The target is a bacterial rhodanese-related sulfurtransferase, or possibly one domain of it. Its binding site spans several loops and the helices beside them, and the binder is a nanobody of 116 residues.

Target sequence: MKTITRDELKRMNDMEHRDFVLINVLPKDAFNEQHIRTSINIPLESDDFIKKVELVAGDKERDIVVYCASTDCDASPKAAKKLEKAGFSNIYDYEGGTKDWFKQKSAA

Starting nanobody: QVQLVESGGGLVQPRGSLRLSCAASGFTYPALYMSWYRQAPGKEREMVSTIDILGSEINYSDSVKGRFTISRDNAKNTVYLHMNSLKPEDTAVYYCNADGSGYRPWGQGTQVTVSS

Here is the predicted structure of the unmutated complex.
Amino acid sequence: MKTITRDELKRMNDMEHRDFVLINVLPKDAFNEQHIRTSINIPLESDDFIKKVELVAGDKERDIVVYCASTDCDASPKAAKKLEKAGFSNIYDYEGGTKDWFKQKSAA
Amino acid sequence: QVQLVESGGGLVQPRGSLRLSCAASGFTYPALYMSWYRQAPGKEREMVSTIDILGSEINYSDSVKGRFTISRDNAKNTVYLHMNSLKPEDTAVYYCNADGSGYRPWGQGTQVTVSS
């Protein structure tokens, strides 16, 4: 399982020519409270999680980043492993999650 | 080469209705979010509405909430904005935007004019 840092994810979001899917795997209520603006919510516990990810990604070779709330959250590494077992070839886990992404707002 | 073509604008009377369309082409992958923005004369471009690819996350600005409805047809890669109860304050050039490619093109927009 590959991981990705905040700086790498920010660079990927800013690249004109790079295309990827950013997935928040938390329940909808948590997503609604706080999420990375460019991400799509597909909860790990959702029925048809794999089918929804494939629909959103368009194929299994697309770059996909999954994340959840923080390094203490195990939903995104579980989601990444589940997707890899389903044949997705380019899965990354952003382990820092929303806590890491929004750290300056938390400090204020 | 993603291209966005807005259409459906025009001149309407107050309290009238109008339906905007934005057709996206050149996509390798579907857009994760599609959005409508508008820019009135002398003002900055502002978000009007967004919709995700699943249709499960939909947002409206407070100024249009309850009056405008966003929808999309993924088979046509097209987003719509159904505008009801139009006001002179809704007069603007309306733009669509496709997010999720890391490339954020804008079309030329479509003019909506609500007579006063």

Residues are numbered sequentially along each chain, without an antibody numbering scheme. All structures and effects described here come from computation, and none from experiment.

The site has nonpolar side chains in target F31, I40, I42 and V56, and charged ones in target D19, R37, D59 and R62. In the starting model, the binder's CDR1 places Y29 against target G58, D59 and R62, and Y33 against target S39 and I40. From CDR2, I53 and L54 reach target V56, while CDR3 lies near target E16 and R37. Every substitution is made in the nanobody, and each variant is built from and compared with the incumbent, the best design so far.

The first variant combines Y to M at position 29 with R to G at position 104, and it is predicted to bind worse. Binder Y29 had rested against target G58, D59 and R62 and formed a hydrogen bond to D59, while binder R104 sat near the like charge of target R37. The variant cannot be placed reliably on the target. Losing the tyrosine's ring and hydroxyl may outweigh any relief from repulsion, although the two effects cannot be separated.

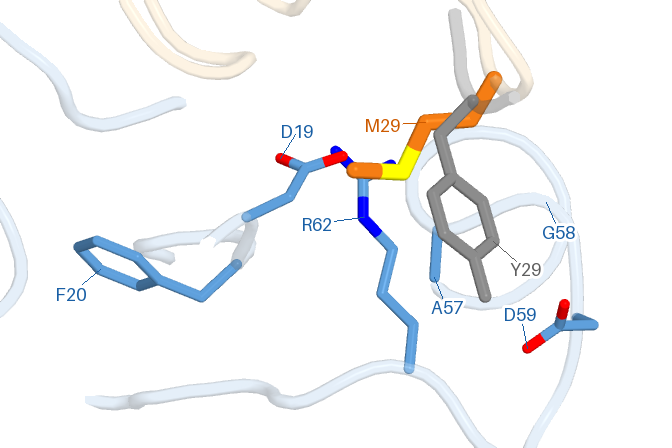
Y to M at position 29, overlaid on the incumbent's pose near target D19, G58, D59 and R62, with the old side chain gray, the new one orange and target residues blue. These views use one predicted model apiece and draw its polar contacts as dashes; the text follows the consensus of the predictions, so the two can differ.

With G to S at both position 55 in CDR2 and position 100 in CDR3, the predicted effect is positive. Neither position holds a steady contact before or after. Elsewhere, binder Y29 gains target D19, binder I53 gains target I40, binder Y33 trades side-on contact with target S39 for T38, and binder Y103 leaves target E16. Serine is less flexible than glycine and may help settle the loops. Both serines pass into the new incumbent.

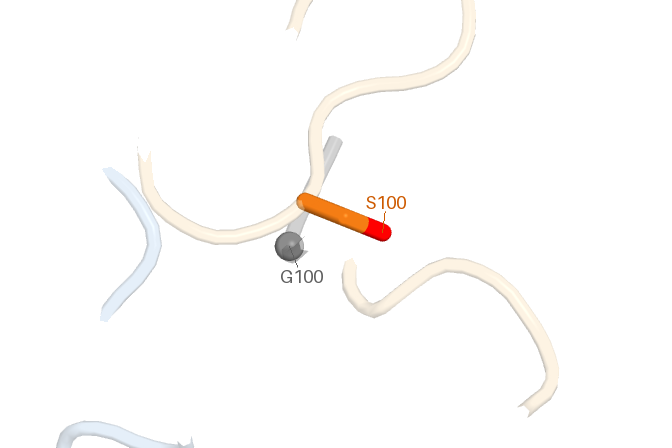
G to S at position 100, with no target residue close enough to be drawn.

Y to Q at position 33, together with L to M at position 54, is expected to give a much weaker binder. Binder Y33 had lain against target T38 and I40 while hydrogen bonding to the backbone of S39, and binder L54 had covered target I40 and V56. No dependable pose emerges. Both replacements are more flexible and may fit this surface less snugly.

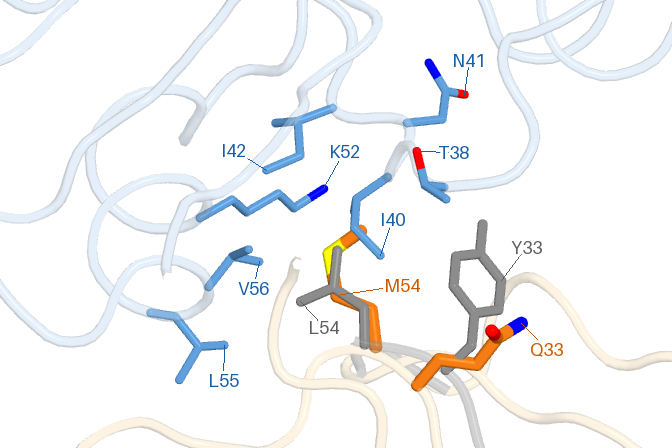
L to M at position 54 and Y to Q at position 33, beside target T38, I40, I42 and V56.

The next variant has Y to F at position 33 and I to S at position 53, and is predicted to bind much worse. Its placement is uncertain. Phenylalanine keeps the ring but cannot hydrogen bond to the target S39 backbone, and serine offers little to target I40 and V56, which binder I53 had touched. Either loss could be responsible.

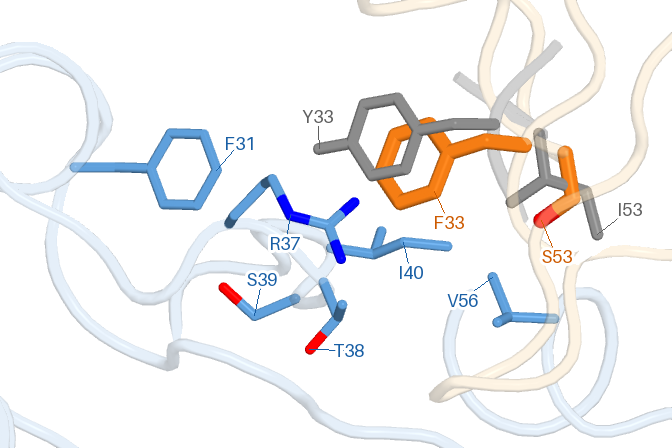
Y to F at position 33 and I to S at position 53, with target T38, S39, I40 and V56.

For Y to D at position 29 with I to T at position 53, the predicted effect is strongly negative. The model finds no convincing arrangement. Aspartate would bring negative charge to where the tyrosine met target D19 and D59, and threonine would present a hydroxyl to the nonpolar target I40 and V56. Both are plausible mismatches.

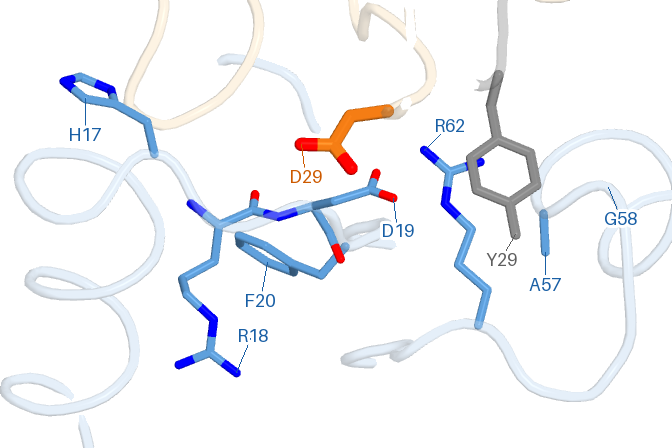
Y to D at position 29, superimposed on the incumbent's pose near target D19, G58 and R62.

Pairing Y to N at position 33 with S to M at position 101 yields what is expected to be a far weaker binder. Binder N33 keeps none of the tyrosine's steady contacts. Binder S101 had hydrogen bonded to the backbone of target F20, whereas M101 leans on target R18 and F20 and forms a backbone hydrogen bond with R18. The binder also loses the contacts of Y29 with target D19 and I53 with target I40, along with a salt bridge from its D99 to target R37. The new contacts apparently do not compensate.

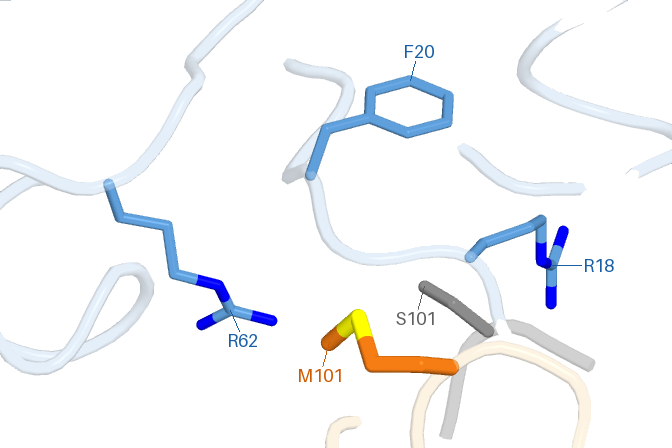
S to M at position 101 near target R18, F20 and R62, with the incumbent laid onto the variant's pose.

In CDR2, D to S at position 52 and L to E at position 54 have a large negative predicted effect. Binder D52 had only grazed target I40, while L54 sat against target I40 and V56. The variant has no trustworthy pose. Placing a carboxylate on nonpolar surface is costly, which makes the glutamate a likely suspect, but position 52 may also contribute.

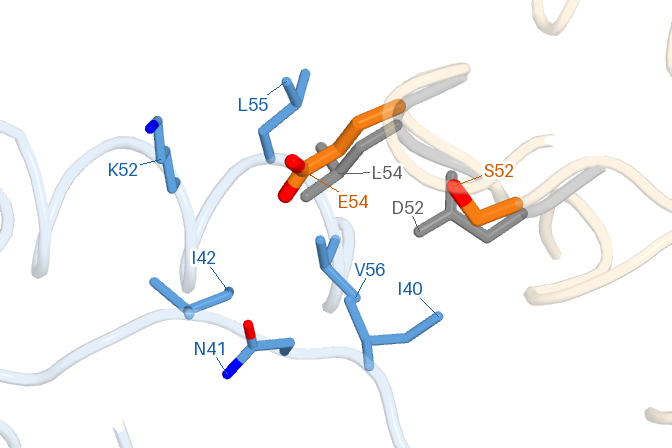
L to E at position 54 and D to S at position 52, overlaid on the incumbent's pose by target I40, I42 and V56.

A variant with only D to E at position 99 is predicted to bind better. Both acids form a salt bridge with target R37 and touch target T38, so the contacts alone do not explain the gain. Glutamate's extra methylene may let the charges meet with less strain. This variant becomes the incumbent.

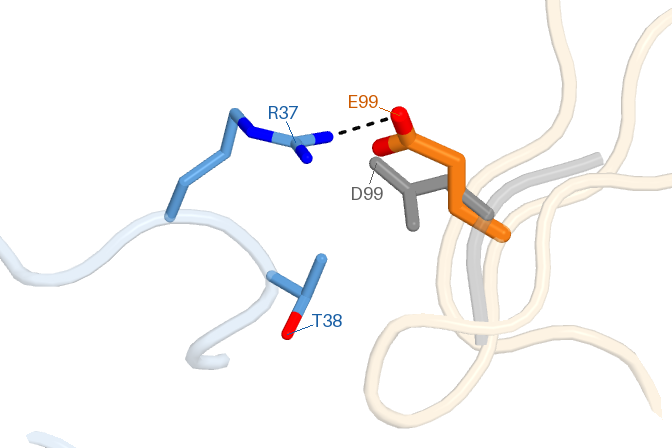
D to E at position 99, next to target R37 and T38.

Y to I at position 29 and Y to F at position 33 together make the predicted binding much worse. In the incumbent, binder Y29 spreads across target D19, A57, G58, D59 and R62. The substitutions remove the hydroxyls available for hydrogen bonds to target D59 and the S39 backbone, and the pose becomes uncertain. Nonpolar bulk at both positions seems insufficient.

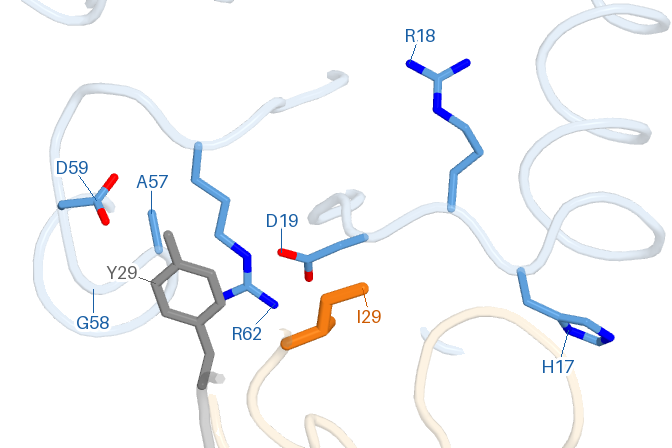
Y to I at position 29, placed on the incumbent's pose among target D19, A57, G58, D59 and R62.

The single substitution A to P at position 31 is expected to produce a much weaker binder. Neither residue makes steady contact with the target. Binder D52 settles against target I40 and binder E99 loses target T38, small shifts that hardly explain the outcome. Proline restricts the backbone and may distort CDR1 between its tyrosines.

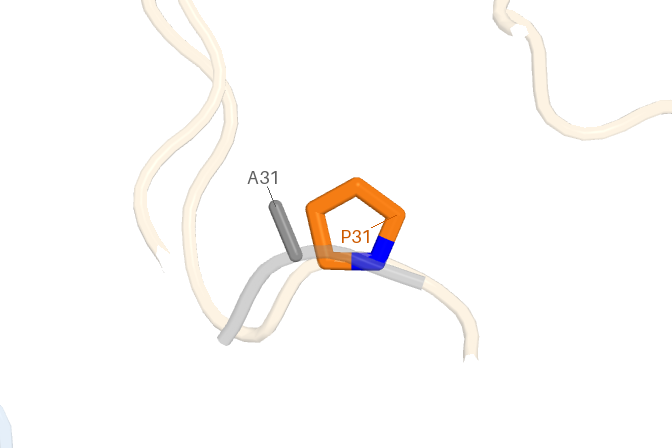
A to P at position 31, where no target residue lies near enough to be shown.

When Y to N at position 29 is made alone, the predicted effect is strongly negative. The variant finds no reliable position on the target. Asparagine can form hydrogen bonds, but it is probably too short to cover the surface from target D19 to R62 and still reach D59. Here the loss can be assigned to position 29 itself.

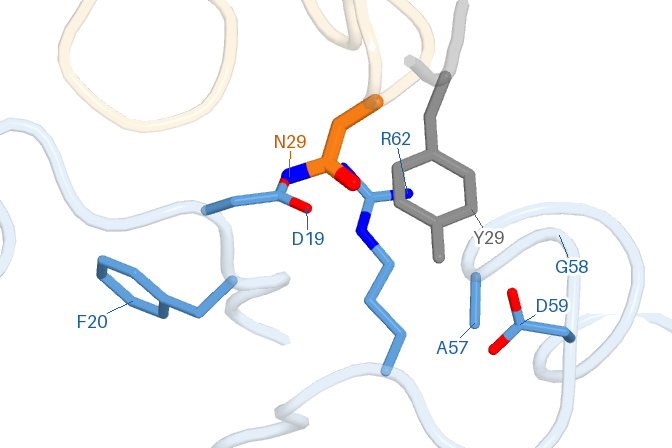
Y to N at position 29, superimposed on the incumbent's pose near target D19, G58, D59 and R62.

Y to L at position 33, also made alone, is predicted to bind far worse. Again no pose is well supported. Leucine could in principle suit target I40, but it lacks both the flat ring that lay by target T38 and the hydroxyl that bonded to the S39 backbone. This position appears to need more than hydrophobicity.

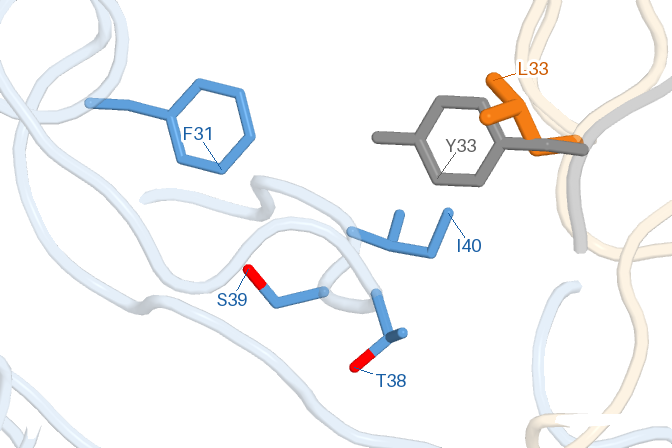
Y to L at position 33, with target F31, T38, S39 and I40.

Combining Y to M at position 33 with I to E at position 53 gives an expected binder that is much weaker. Methionine cannot supply the tyrosine's hydrogen bond to target S39, and glutamate would put a charge against target I40 and V56. With the placement unresolved, these remain inferences from the incumbent's contacts.

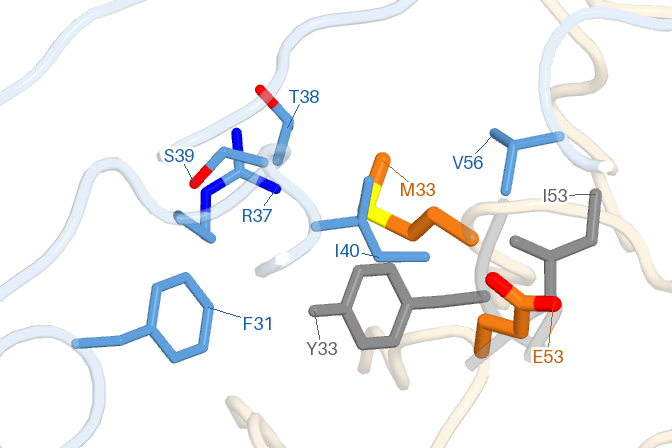
Y to M at position 33 and I to E at position 53, beside target T38, S39, I40 and V56.

For I to V at position 53, the predicted effect is negative. Valine touches target I40 and V56 just as isoleucine does, but it is one carbon smaller. It probably fills the space less completely, which shows how a design can keep the same partners and still lose ground.

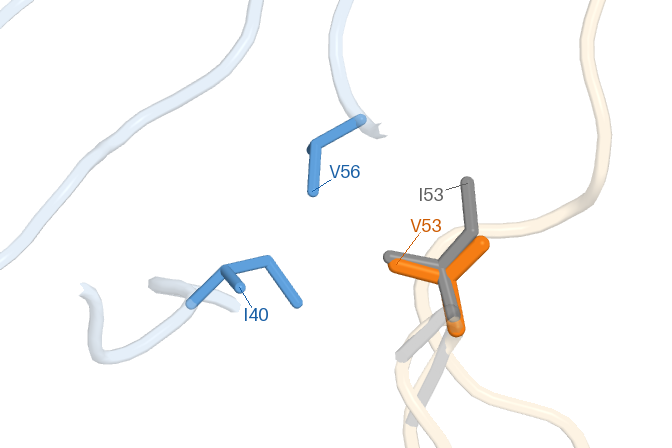
I to V at position 53, with target I40 and V56.

A variant carrying L to M at position 54 and Y to K at position 103 is predicted to bind much worse. Binder L54 had covered target I40, I42 and V56, whereas M54 lies against target K52, L55 and V56. Binder K103 drops the tyrosine's contact with target H17. Binder E57 leaves target F31 for a salt bridge with target K28, while binder Y33 loses target T38 and binder I53 loses target I40. The pattern suggests a drift away from I40 that the new salt bridge does not repay.

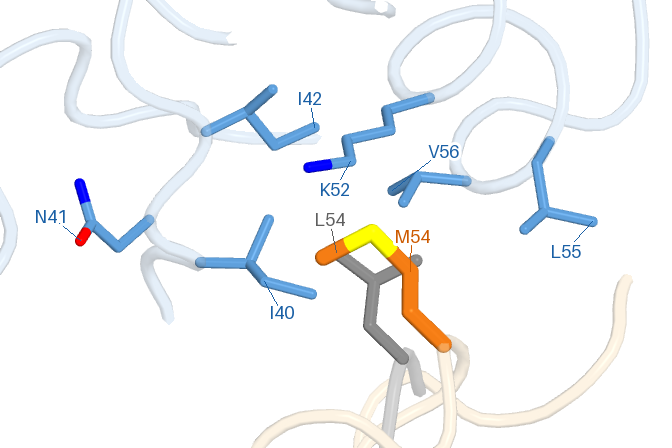
L to M at position 54, among target I40, I42, K52, L55 and V56.

E to D at position 99, accompanied by Y to T at position 103, has a strongly negative predicted effect. Binder D99 holds neither the salt bridge to target R37 nor the contact with T38, and T103 does not reach target H17. Binder L32 also leaves target I40, and binder R104 moves away from target R37. Aspartate did form the salt bridge in an earlier incumbent, so its shorter reach is unlikely to be the whole explanation.

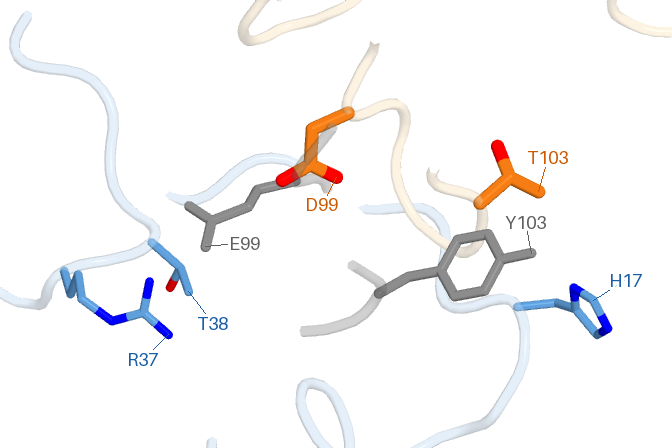
E to D at position 99 and Y to T at position 103, with target H17, R37 and T38.

With D to F at position 52 and L to S at position 54, the design is expected to be a far weaker binder. Its pose cannot be established. Phenylalanine adds bulk where aspartate only brushed target I40, and serine removes the nonpolar cover over target I40, I42 and V56. Crowding, lost contact or both could be at work.

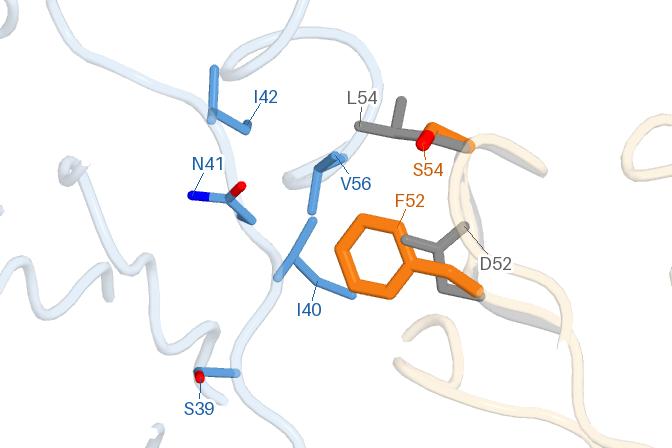
L to S at position 54 and D to F at position 52, laid onto the incumbent's pose near target S39, I40, I42 and V56.

The variant with E to T at position 57 and Y to L at position 103 is predicted to bind better. Binder T57 only skims target F31, where glutamate had fuller contact, and L103 gives up the contact with target H17. These losses do not account for the gain, though removing a charge from beside a phenyl ring may help. Both substitutions are carried into the incumbent, with neither credited individually.

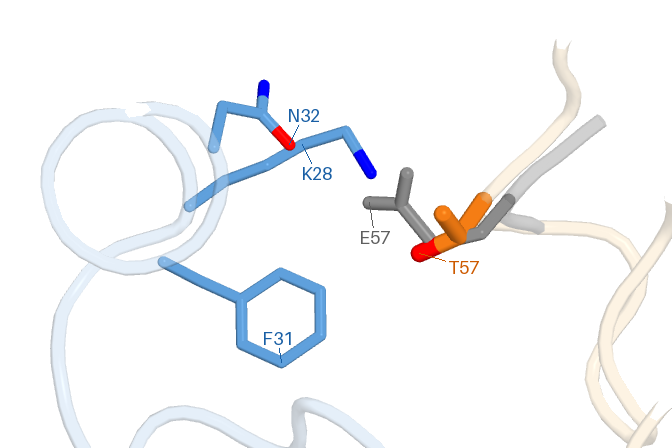
E to T at position 57, near target K28, F31 and N32.

L to K at position 54 with G to E at position 102 is predicted to bind much worse. Lysine would bring a charge to the nonpolar target I40, I42 and V56. Binder G102 had made a backbone hydrogen bond to target H17, and adding a side chain may disturb that part of CDR3. The variant has no credible pose from which to judge between these explanations.

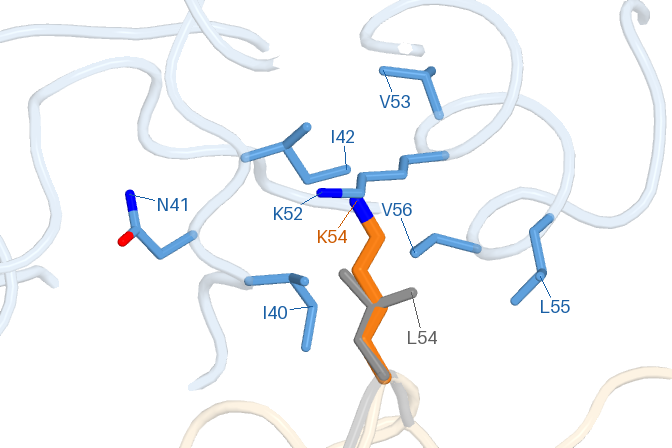
L to K at position 54, overlaid on the incumbent's pose beside target I40, I42, K52 and V56.

The best design overall therefore carries G to S at positions 55 and 100, E to T at position 57, D to E at position 99 and Y to L at position 103. It is predicted to bind much better than the starting nanobody, and its modelled interface is moderately confident.

Final nanobody: QVQLVESGGGLVQPRGSLRLSCAASGFTYPALYMSWYRQAPGKEREMVSTIDILSSTINYSDSVKGRFTISRDNAKNTVYLHMNSLKPEDTAVYYCNAESSGLRPWGQGTQVTVSS

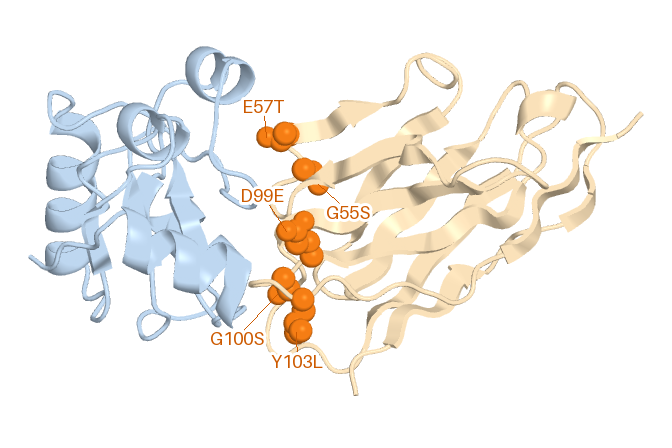
The whole final complex, with the target pale blue, the binder pale orange and the side chains that differ from the start as orange spheres.

The predictions favor a binder that keeps tyrosine at positions 29 and 33, each offering a broad ring and a hydrogen bond, to target D59 and the target S39 backbone respectively. They favor branched nonpolar side chains over target I40, I42 and V56, with isoleucine preferred to valine at position 53 and leucine retained at position 54, although that leucine is never changed alone. At position 99 they prefer glutamate to aspartate for pairing with target R37. The favored design also keeps small residues at positions 101 and 102, which hydrogen bond to the target F20 backbone and target H17, and has the serine pair at 55 and 100 and the pairing of threonine 57 with leucine 103. On the same computed evidence, the changes to avoid are replacing either CDR1 tyrosine, putting proline at position 31, and bringing smaller, polar or charged side chains to positions 53 and 54.